The binder covers a mostly hydrophobic helical face and its neighbouring loops, edged with acidic side chains, on D-alanine--poly(phosphoribitol) ligase subunit 2 from Fournierella.

Target: MNEAQFEQKVRCLLAEACGSSAALNEGADLLETGLLDSLALITLLAGLEDMGVEIQPTQVERDAFRTADSIAELCKTFARQAGVVV

Starting antibody Fv: VH: QVQLQESGPGLVKPSETLSLTCTVSGGSITHFRYIYGWIRQPPGKGLEWIGSILLMWDPEYNPSLKSRVTISVDTSKNQFSLKMNSMTAADTAVYYCARQLFYRNKGSPPGASLYIDYWGQGTLVTVSS VL: QSALTQPPSVSGAPGQRVAISCTGSSANSGAGYLVHWYQQLPRTAPKLLIYGNSNRPSGVPDRFSGSQSGTSASLVITGLQPEDEADYFCQSSEGGSADLVFGTGTKVTVL

Predicted complex (target, then binder):
């Protein structure tokens, strides 16, 4: 799939994992607000594995999960490495 | 098979701090799909979630206990720990460590939830002078 | 934390059917409400019985079944056996959080 299609799937998955579309608001801090808690994080990571993208949270700086934009960039980086996107 | 074993003192004086450790055997605590936590049960009463931690992320705590609870992980020993300050007689309970796993409903609407797939055997902690 | 509501006790004769309800609050209702069940035999730790409303782990007899509708979940035991005498707890997670919420517990008595 192309990067735009992949990013859209990631953003949908993130909103589902956090239980709120507020997770997609520009500049929303998912860590300070608590929208990305342990359950949300596991849900996000499991959904990425379903798409062929594996991210171990110990391999990445915690701040990469702070916003929807930083998460989208992180996921695209791993997707390119995994050959999931062209 | 994964096993969880609680260790720590069975008797704590009022106002002092409880410290418990859970040792995980038969599997590593570092995999992201597992959350580790503490549950307690006062004698003859129900189950109360104390808190949980995922692989060095911020712990999550029961709001009613949050001010006096700390959960930590020692990956080198394959252990996680509970510290609870300002103990009172109301804190007398069996304390269980637990491994949590997520369940994802892929239907419509989708949902996710945590459940406990392995419990420790429990350790009684009595708060008495 | 609000608890899930369960009847304090239910009873049945060997071979009969008993059902245990687990009712959530408004925060634990509707779409995405997932309930798990634990059996606690006397003087033992709880053990997972049902997860994700209706799934049985390996080793749990098929006389145990679970379901969910609306704000309520149900555990059903058919063919009640003397060894089923135990406490049963339901549990869910609050939506969008890792907080575990347990039911008030139900004592099953086999007559």
């Amino acid at each position: 799939m192309n990067e735009a299609q992949f990013e859209q799937k990631v953003r949908c998955l993130l909103a589902e994992a956090c239980g709120s579309s507020a997770a997609l608001n520009e500049g929303a801090d998912l860590l300070e607000t608590g929208l990305l808690d342990s359950l949300a994080l596991i849900t996000l990571l499991a959904g990425l594995e379903d798409m062929g993208v594996e991210i171990q949270p110990t391999q990445v700086e915690r701040d990469a999960f702070r916003t929807a934009d930083s998460i989208a960039e992180l996921c695209k980086t791993f997707a390119r490495q995994a050959g999931v996107v062209v | 098979q994964v096993q969880l074993q609680e260790s720590g003192p069975g008797l704590v004086k009022p106002s002092e701090t409880l410290s418990l450790t859970c040792t995980v055997s038969g599997g590593s605590i570092t995999h992201f799909r597992y959350i580790y936590g503490w549950i307690r049960q006062p004698p003859g009463k129900g189950l109360e979630w104390i808190g949980s931690i995922l692989l060095m992320w911020d712990p999550e705590y029961n709001p009613s206990l949050k001010s006096r609870v700390t959960i930590s992980v020692d990956t080198s020993k394959n252990q996680f720990s509970l510290k609870m300050n300002s103990m009172t007689a109301a804190d007398t309970a069996v304390y269980y460590c637990a491994r949590q796993l997520f369940y994802r409903n892929k239907g419509s609407p989708p949902g996710a939830s945590l459940y406990i797939d392995y419990w420790g055997q429990g350790t009684l902690v009595t708060v008495s002078s | 934390q609000s608890a899930l509501t369960q009847p304090p006790s239910v009873s049945g004769a060997p071979g009969q059917r008993v059902a245990i309800s687990c009712t959530g609050s408004s925060a634990n209702s509707g779409a995405g409400y997932l309930v798990h069940w634990y059996q606690q035999l006397p003087r033992t730790a709880p053990k997972l019985l049902i997860y994700g409303n209706s799934n049985r782990p390996s080793g749990v007899p098929d006389r145990f079944s679970g379901s969910q509708s609306g704000t309520s979940a149900s555990l059903v035991i058919t063919g009640l056996q003397p060894e089923d005498e135990a406490d049963y707890f339901c549990q869910s997670s609050e939506g969008g959080s890792a907080d575990l919420v347990f039911g008030t517990g139900t004592k099953v008595t086999v007559l």

None of these binders has been made or tested; structures and outcomes alike are computed. H: and L: mark the binder's heavy and light chains, each numbered sequentially, and unprefixed residues belong to the target.

## Trial 1: H:R33N

H:Arg33, in CDR-H1, forms a salt bridge with Glu49. Is the binder predicted to be worse after H:R33N?

Result: Yes, worse, and the variant cannot be placed reliably on the target. Short, neutral asparagine probably cannot stand in for the charge pair.

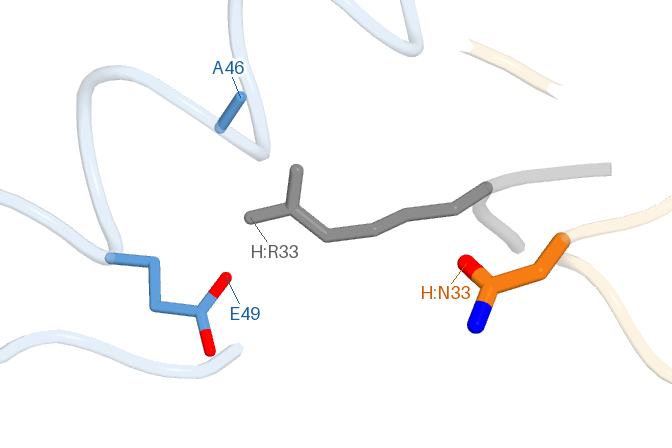
H:R33N near Ala46 and Glu49, with the old side chain gray, the new one orange and target residues blue. In every panel, a dashed line is a polar contact in that particular model; the text goes by what most predictions agree on, which may be fewer bonds.

## Trial 2: H:F102Y

H:Phe102, in CDR-H3, lies against Leu39, Ile42 and Ala46. How does H:F102Y affect predicted recognition?

Result: It looks essentially the same. Tyrosine keeps those contacts and hydrogen-bonds to Thr43, but H:Leu54 loses touch with Ile42, perhaps offsetting the gain.

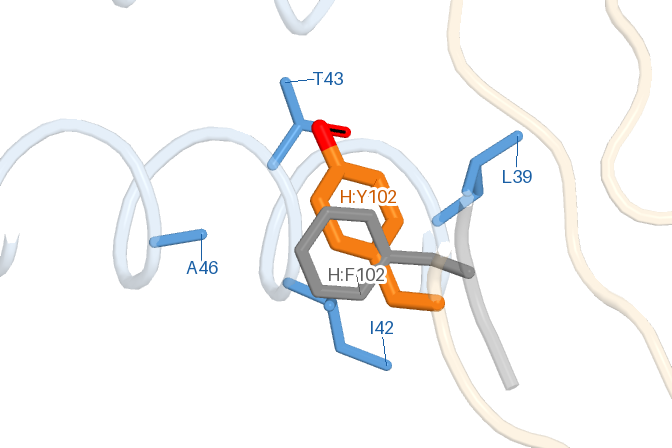
H:F102Y with Leu39, Ile42, Thr43 and Ala46.

## Trial 3: L:S97R

L:Ser97, in CDR-L3, grazes Asp37 and Leu39. Would L:S97R strengthen predicted binding?

Result: No, it stays about the same. Arginine forms a salt bridge with Asp37 and a hydrogen bond to the Ala17 backbone. At the interface's edge, such bonds may barely repay the cost of displacing water.

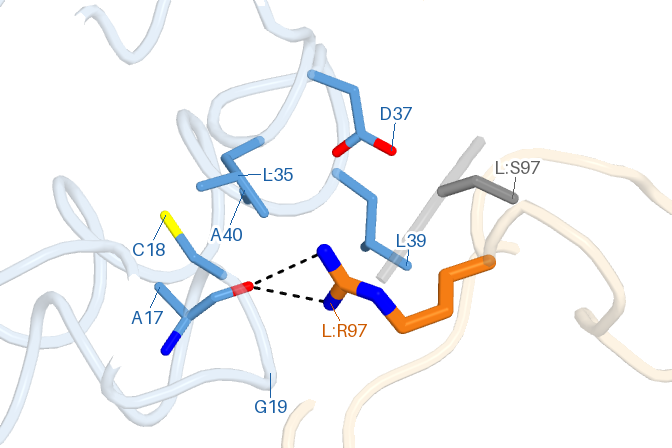
L:S97R with Ala17, Asp37, Leu39 and nearby residues.

## Trial 4: H:R33T

Is predicted binding impaired by H:R33T, which replaces the arginine paired with Glu49?

Result: Yes, and no dependable binding geometry emerges. Threonine, like asparagine, lacks arginine's reach and charge, suggesting that the salt bridge helps anchor the binder.

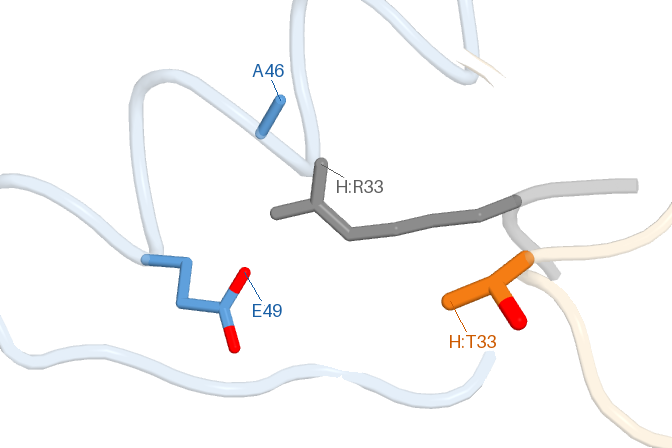
H:R33T with Ala46 and Glu49.

## Trial 5: H:F32V

H:Phe32, in CDR-H1, rests on the helix at Leu45 and a loop at Pro57. With H:F32V, would the modelled complex be more or less stable?

Result: Less stable, with the binder's position uncertain. Valine is hydrophobic but probably too small to span helix and loop.

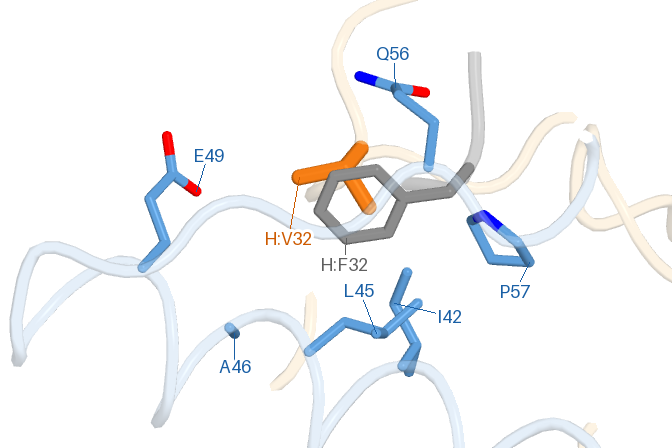
H:F32V with Leu45, Pro57 and nearby residues.

## Trial 6: L:S97K

Does L:S97K, at the serine brushing Asp37 and Leu39, damage the modelled interface?

Result: No, binding likely holds. Lysine only skims the same residues and forms no salt bridge. A positive charge seems to offer little here.

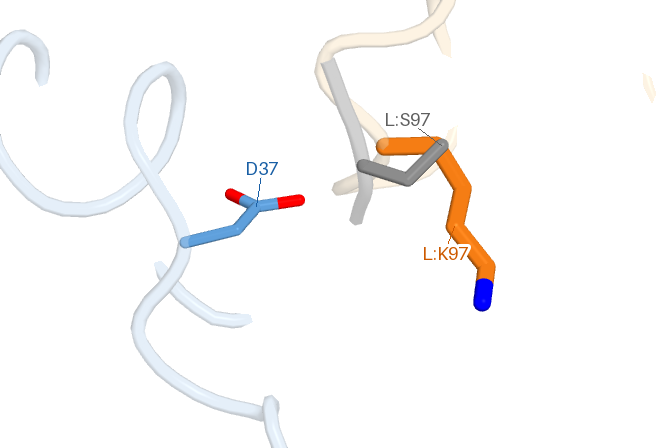
L:S97K with Asp37.

## Trial 7: H:L54P and H:E60S

In CDR-H2, H:Leu54 contacts Ser38 and Ile42, while H:Glu60 hydrogen-bonds to the Ser38 backbone and sits near the like-charged Asp37. Do H:L54P and H:E60S together make a worse predicted binder than the running best?

Result: No, it is about the same. Proline keeps only Ser38, serine makes no lasting contact, and H:Phe32 and H:Arg33 gain packing on Ala46. Relief of charge repulsion may balance the losses, though the replacements' effects cannot be separated.

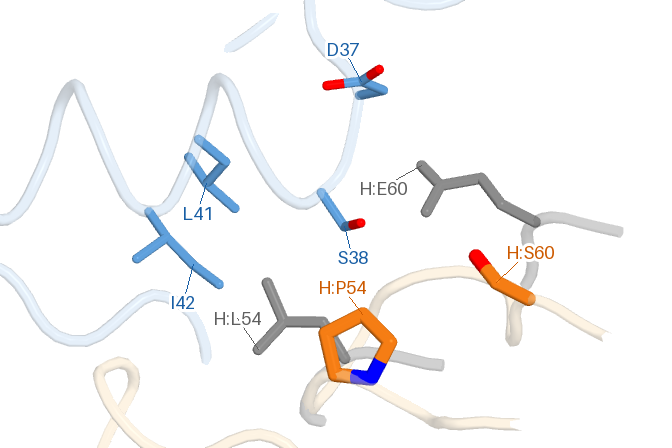
H:L54P and H:E60S with Asp37, Ser38, Leu41 and Ile42.

## Trial 8: H:L54F and H:P110M

H:Leu54 sits against Ser38 and Ile42, and H:Pro110, in CDR-H3, against Glu16. What do H:L54F and H:P110M do to predicted recognition?

Result: It is essentially unchanged. The larger phenylalanine also reaches Leu41, and methionine stays on Glu16, but H:Lys106 loses its salt bridge with Asp50. Gain and loss may cancel.

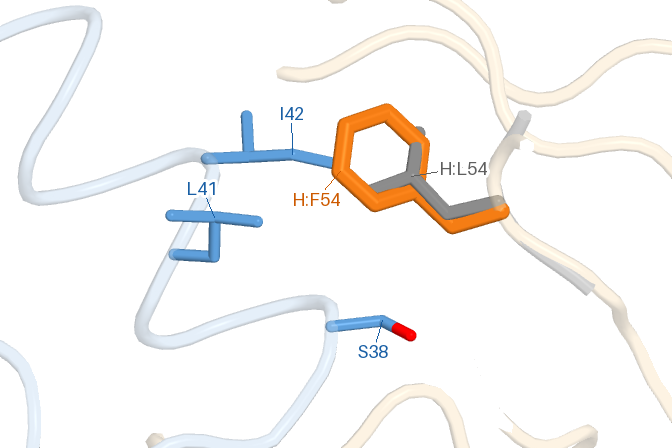
H:L54F with Ser38, Leu41 and Ile42.

## Trial 9: L:A98G

L:Ala98, in CDR-L3, lightly touches Asp37, Ser38 and Leu39. If the binder carried L:A98G, would predicted binding get stronger?

Result: No, it would stay about the same. Glycine only brushes Leu39, so alanine's methyl group appears to contribute little.

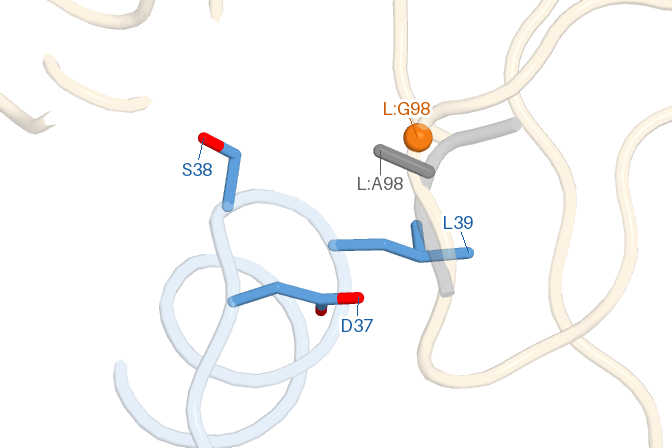
L:A98G with Asp37, Ser38 and Leu39.

## Trial 10: H:F32I

Does H:F32I, replacing the ring on Leu45 and Pro57, impair predicted binding?

Result: Yes, and the binder finds no trustworthy placement. As with valine, hydrophobicity alone seems insufficient: a branched side chain lacks the ring's broad, flat surface.

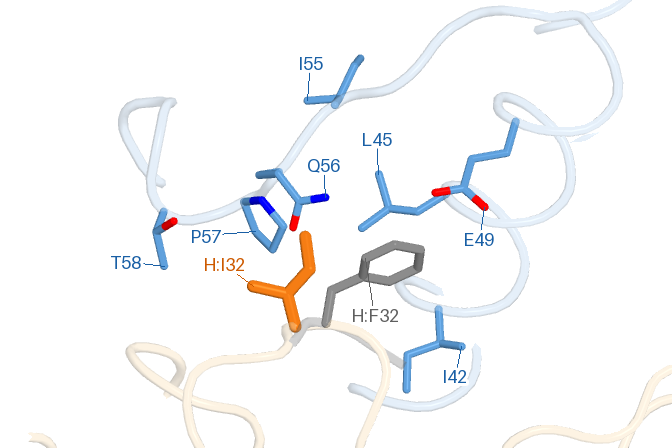
H:F32I laid onto the earlier design's pose, with Leu45, Pro57 and nearby residues.

## Trial 11: H:F32W

If H:F32W replaced that same ring on Leu45 and Pro57, would the modelled complex be more or less stable?

Result: Far more stable, and this becomes the running best. Tryptophan keeps Leu45 and Pro57 and extends to Ile42, Ala46 and Glu49. Its larger ring system probably buries more of the hydrophobic surface between helix and loop.

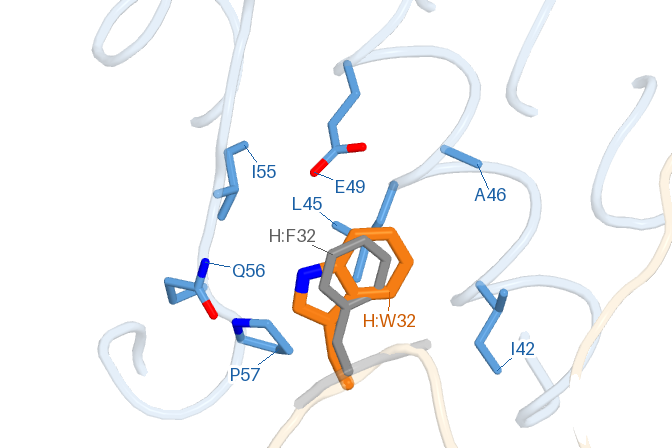
H:F32W with Ile42, Leu45, Ala46, Glu49, Pro57 and nearby residues.

## Trial 12: H:R33H

Next to the new tryptophan, H:Arg33 still pairs with Glu49. Does H:R33H harm the modelled interface?

Result: Yes, binding likely suffers. Histidine makes only glancing contact with Ile42 and Glu49. Shorter and mostly uncharged, it loses the salt bridge, which seems to matter even with tryptophan alongside.

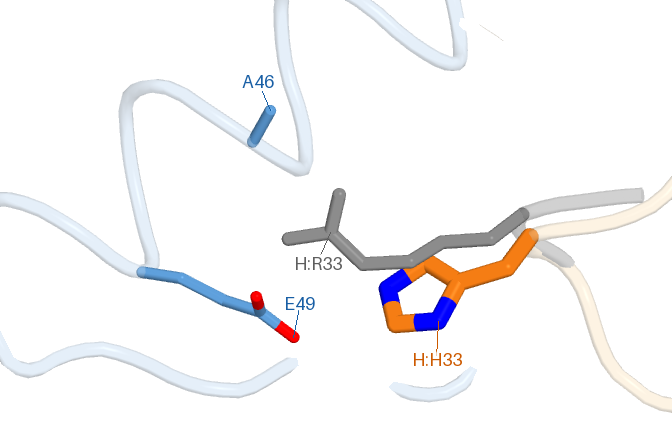
H:R33H with Ala46 and Glu49.

## Trial 13: H:L101A

H:Leu101, in CDR-H3, has no persistent contact with the target. Is the binder predicted to be worse than the running best after H:L101A?

Result: No, it is better, and the replacement is kept. Alanine makes no steady contact either. Elsewhere, H:Leu55 settles against Thr58 and H:Trp32 loses its packing on Glu49. The contacts do not clearly explain the gain; a smaller side chain may let the loops sit differently.

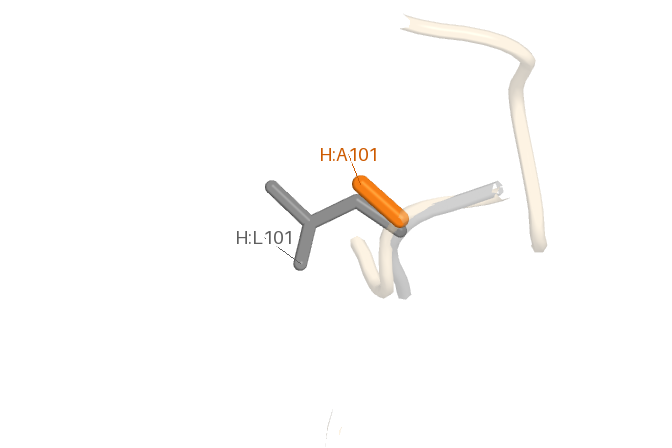
H:L101A, with no target residue close enough to draw.

## Trial 14: H:M56G and H:F102L

H:Met56, in CDR-H2, grazes Arg62, while H:Phe102 now covers Leu39, Ile42, Thr43 and Ala46. How do H:M56G and H:F102L change predicted recognition?

Result: It improves, and both join the running best. Glycine brushes Thr58 and Arg62, and leucine packs against Ile42 alone. Reduced bulk or a more flexible CDR-H2 might ease the fit, but the contacts offer no clear reason, and neither replacement can be credited alone.

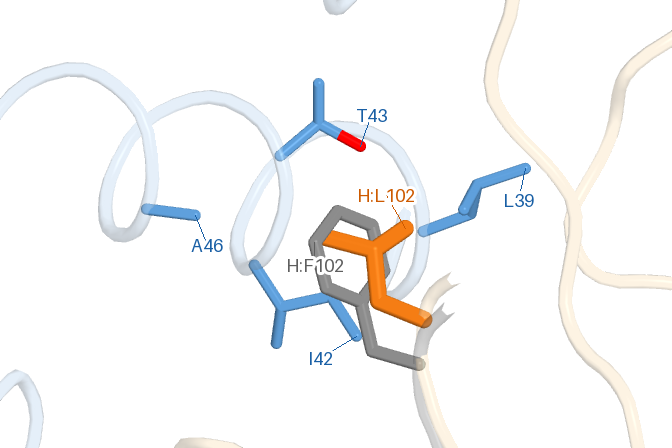
H:F102L with Leu39, Ile42, Thr43 and Ala46.

## Trial 15: L:G96N

L:Gly96, in CDR-L3, skims Leu39. Would L:G96N strengthen predicted binding?

Result: No, it stays about the same. Asparagine hydrogen-bonds to the Cys18 backbone, perhaps merely exchanging a bond to water for one to the target.

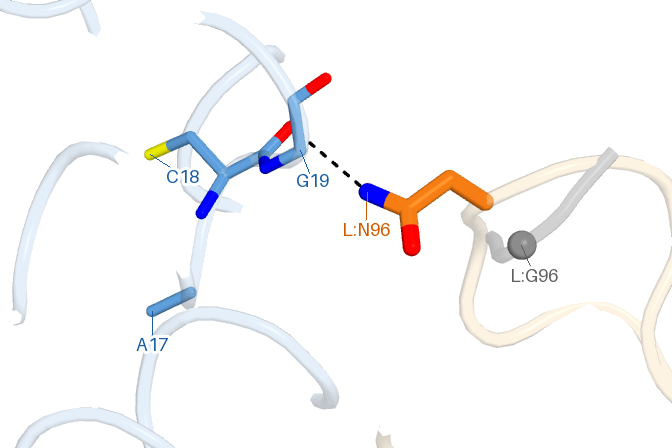
L:G96N with Ala17, Cys18 and Gly19.

## Trial 16: H:W32R

H:Trp32 lies across Ile42, Leu45, Ala46 and Pro57. Is predicted binding impaired by H:W32R?

Result: Yes, it is impaired. Arginine keeps Leu45 and Pro57 and forms salt bridges with Glu49 and Glu54, but gives up Ile42 and Ala46. Broad aromatic packing appears to be worth more here than charge pairing.

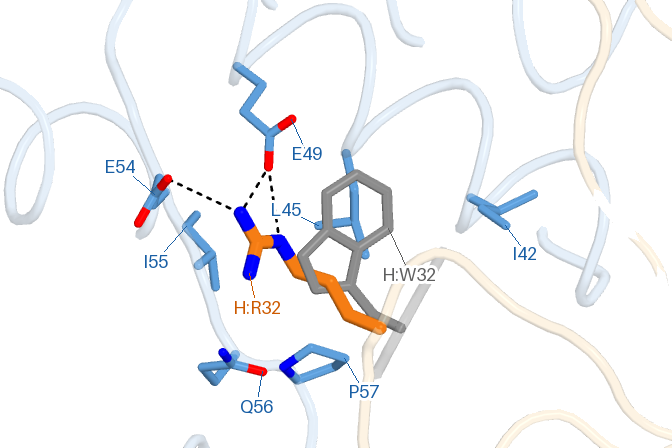
H:W32R with Leu45, Glu49, Glu54, Pro57 and nearby residues.

## Trial 17: L:S97G

L:Ser97 still has only faint contact with Asp37 and Leu39. Would L:S97G make the modelled complex more or less stable?

Result: About equally stable. Glycine grazes the same residues, while H:Leu54 loses Ile42 and L:Ala98 loses a backbone hydrogen bond to Asp37. The side chain at this position seems to matter little.

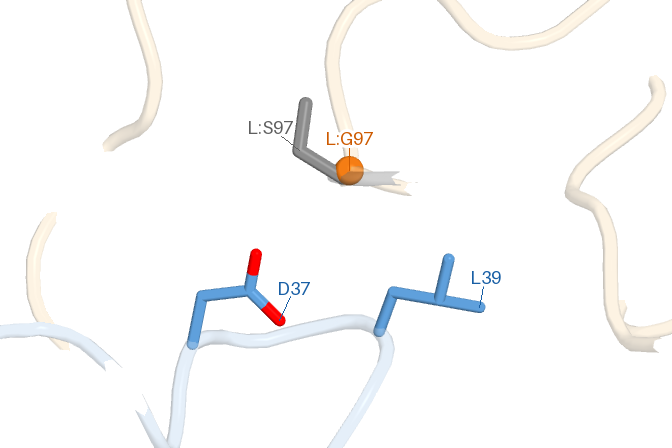
L:S97G with Asp37 and Leu39.

## Trial 18: L:G96A and L:A98L

L:Gly96 brushes Leu39, and the backbone of L:Ala98 hydrogen-bonds to Asp37. Do L:G96A and L:A98L together damage the modelled interface?

Result: Yes, binding likely suffers. The new alanine has no stable contact, and leucine presses against Ser38 without the Asp37 bond. The heavy chain's contacts shift too: H:Ile35 loses Ser38, H:Leu54 loses Ile42 and H:Trp57 loses Leu31, while H:Thr30 gains a backbone hydrogen bond to Gln56 and H:Trp32 gains Glu49 and Gln56.

Losing the Asp37 bond is tolerated with L:S97G, so a likelier cause is added bulk nudging the binder out of position. Neither replacement can be blamed alone.

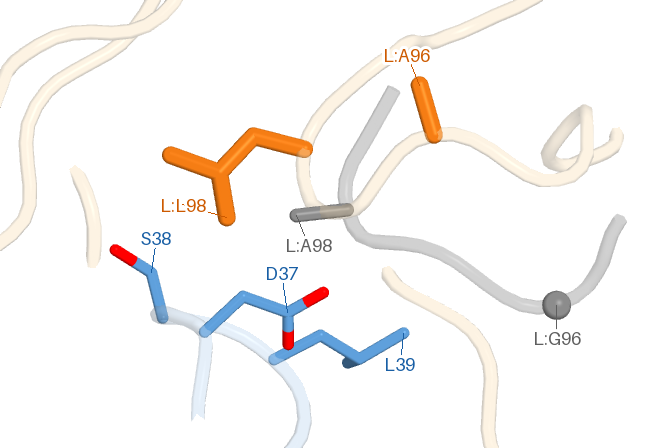
L:G96A and L:A98L with Asp37, Ser38 and Leu39.

## What this target wants

The overall best design comes from trial 14 and carries H:F32W, H:M56G, H:L101A and H:F102L. It is predicted to bind far better than the starting design, with a confidently modelled interface.

Final sequence: VH: QVQLQESGPGLVKPSETLSLTCTVSGGSITHWRYIYGWIRQPPGKGLEWIGSILLGWDPEYNPSLKSRVTISVDTSKNQFSLKMNSMTAADTAVYYCARQALYRNKGSPPGASLYIDYWGQGTLVTVSS VL: QSALTQPPSVSGAPGQRVAISCTGSSANSGAGYLVHWYQQLPRTAPKLLIYGNSNRPSGVPDRFSGSQSGTSASLVITGLQPEDEADYFCQSSEGGSADLVFGTGTKVTVL

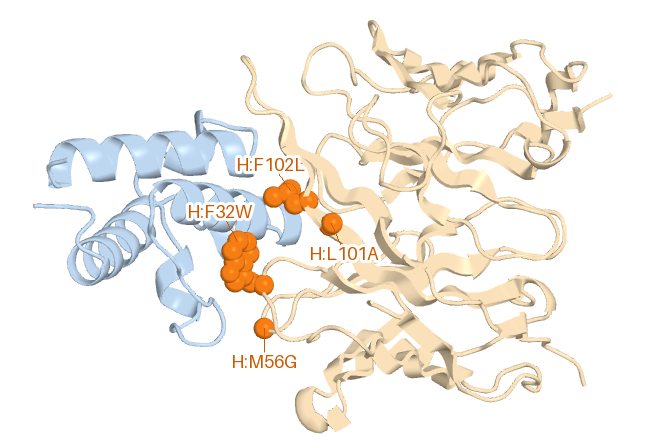
The final complex, with the target pale blue, the binder pale orange and side chains that differ from the start shown as orange spheres.

The predictions favor a large aromatic side chain at H:32, with tryptophan, the best of those tried, covering Ile42, Leu45, Ala46 and Pro57. Beside it they favor the long, positive H:Arg33, paired with Glu49. They also prefer alanine to leucine at H:101, and H:Gly56 with H:Leu102 as a pair, so more contact is not always better.

Hydrophobic side chains carry much of the remaining modelled interface. H:Ile35, H:Leu54 and H:Leu102 gather around Ile42, H:Leu114 covers Leu39, and H:Trp57 lies against Leu31, Leu36, Leu41 and Phe65. Around them, H:Asp58 pairs with Arg62, and H:Arg104 and H:Lys106 with Asp50. Most of these positions are never varied, so their importance is inferred from contacts alone.

The predictions argue against valine, isoleucine or arginine at H:32, shorter uncharged residues at H:33, and the combination of alanine at L:96 with leucine at L:98. Extra polar bonds from CDR-L3 are tolerated but bring no predicted gain.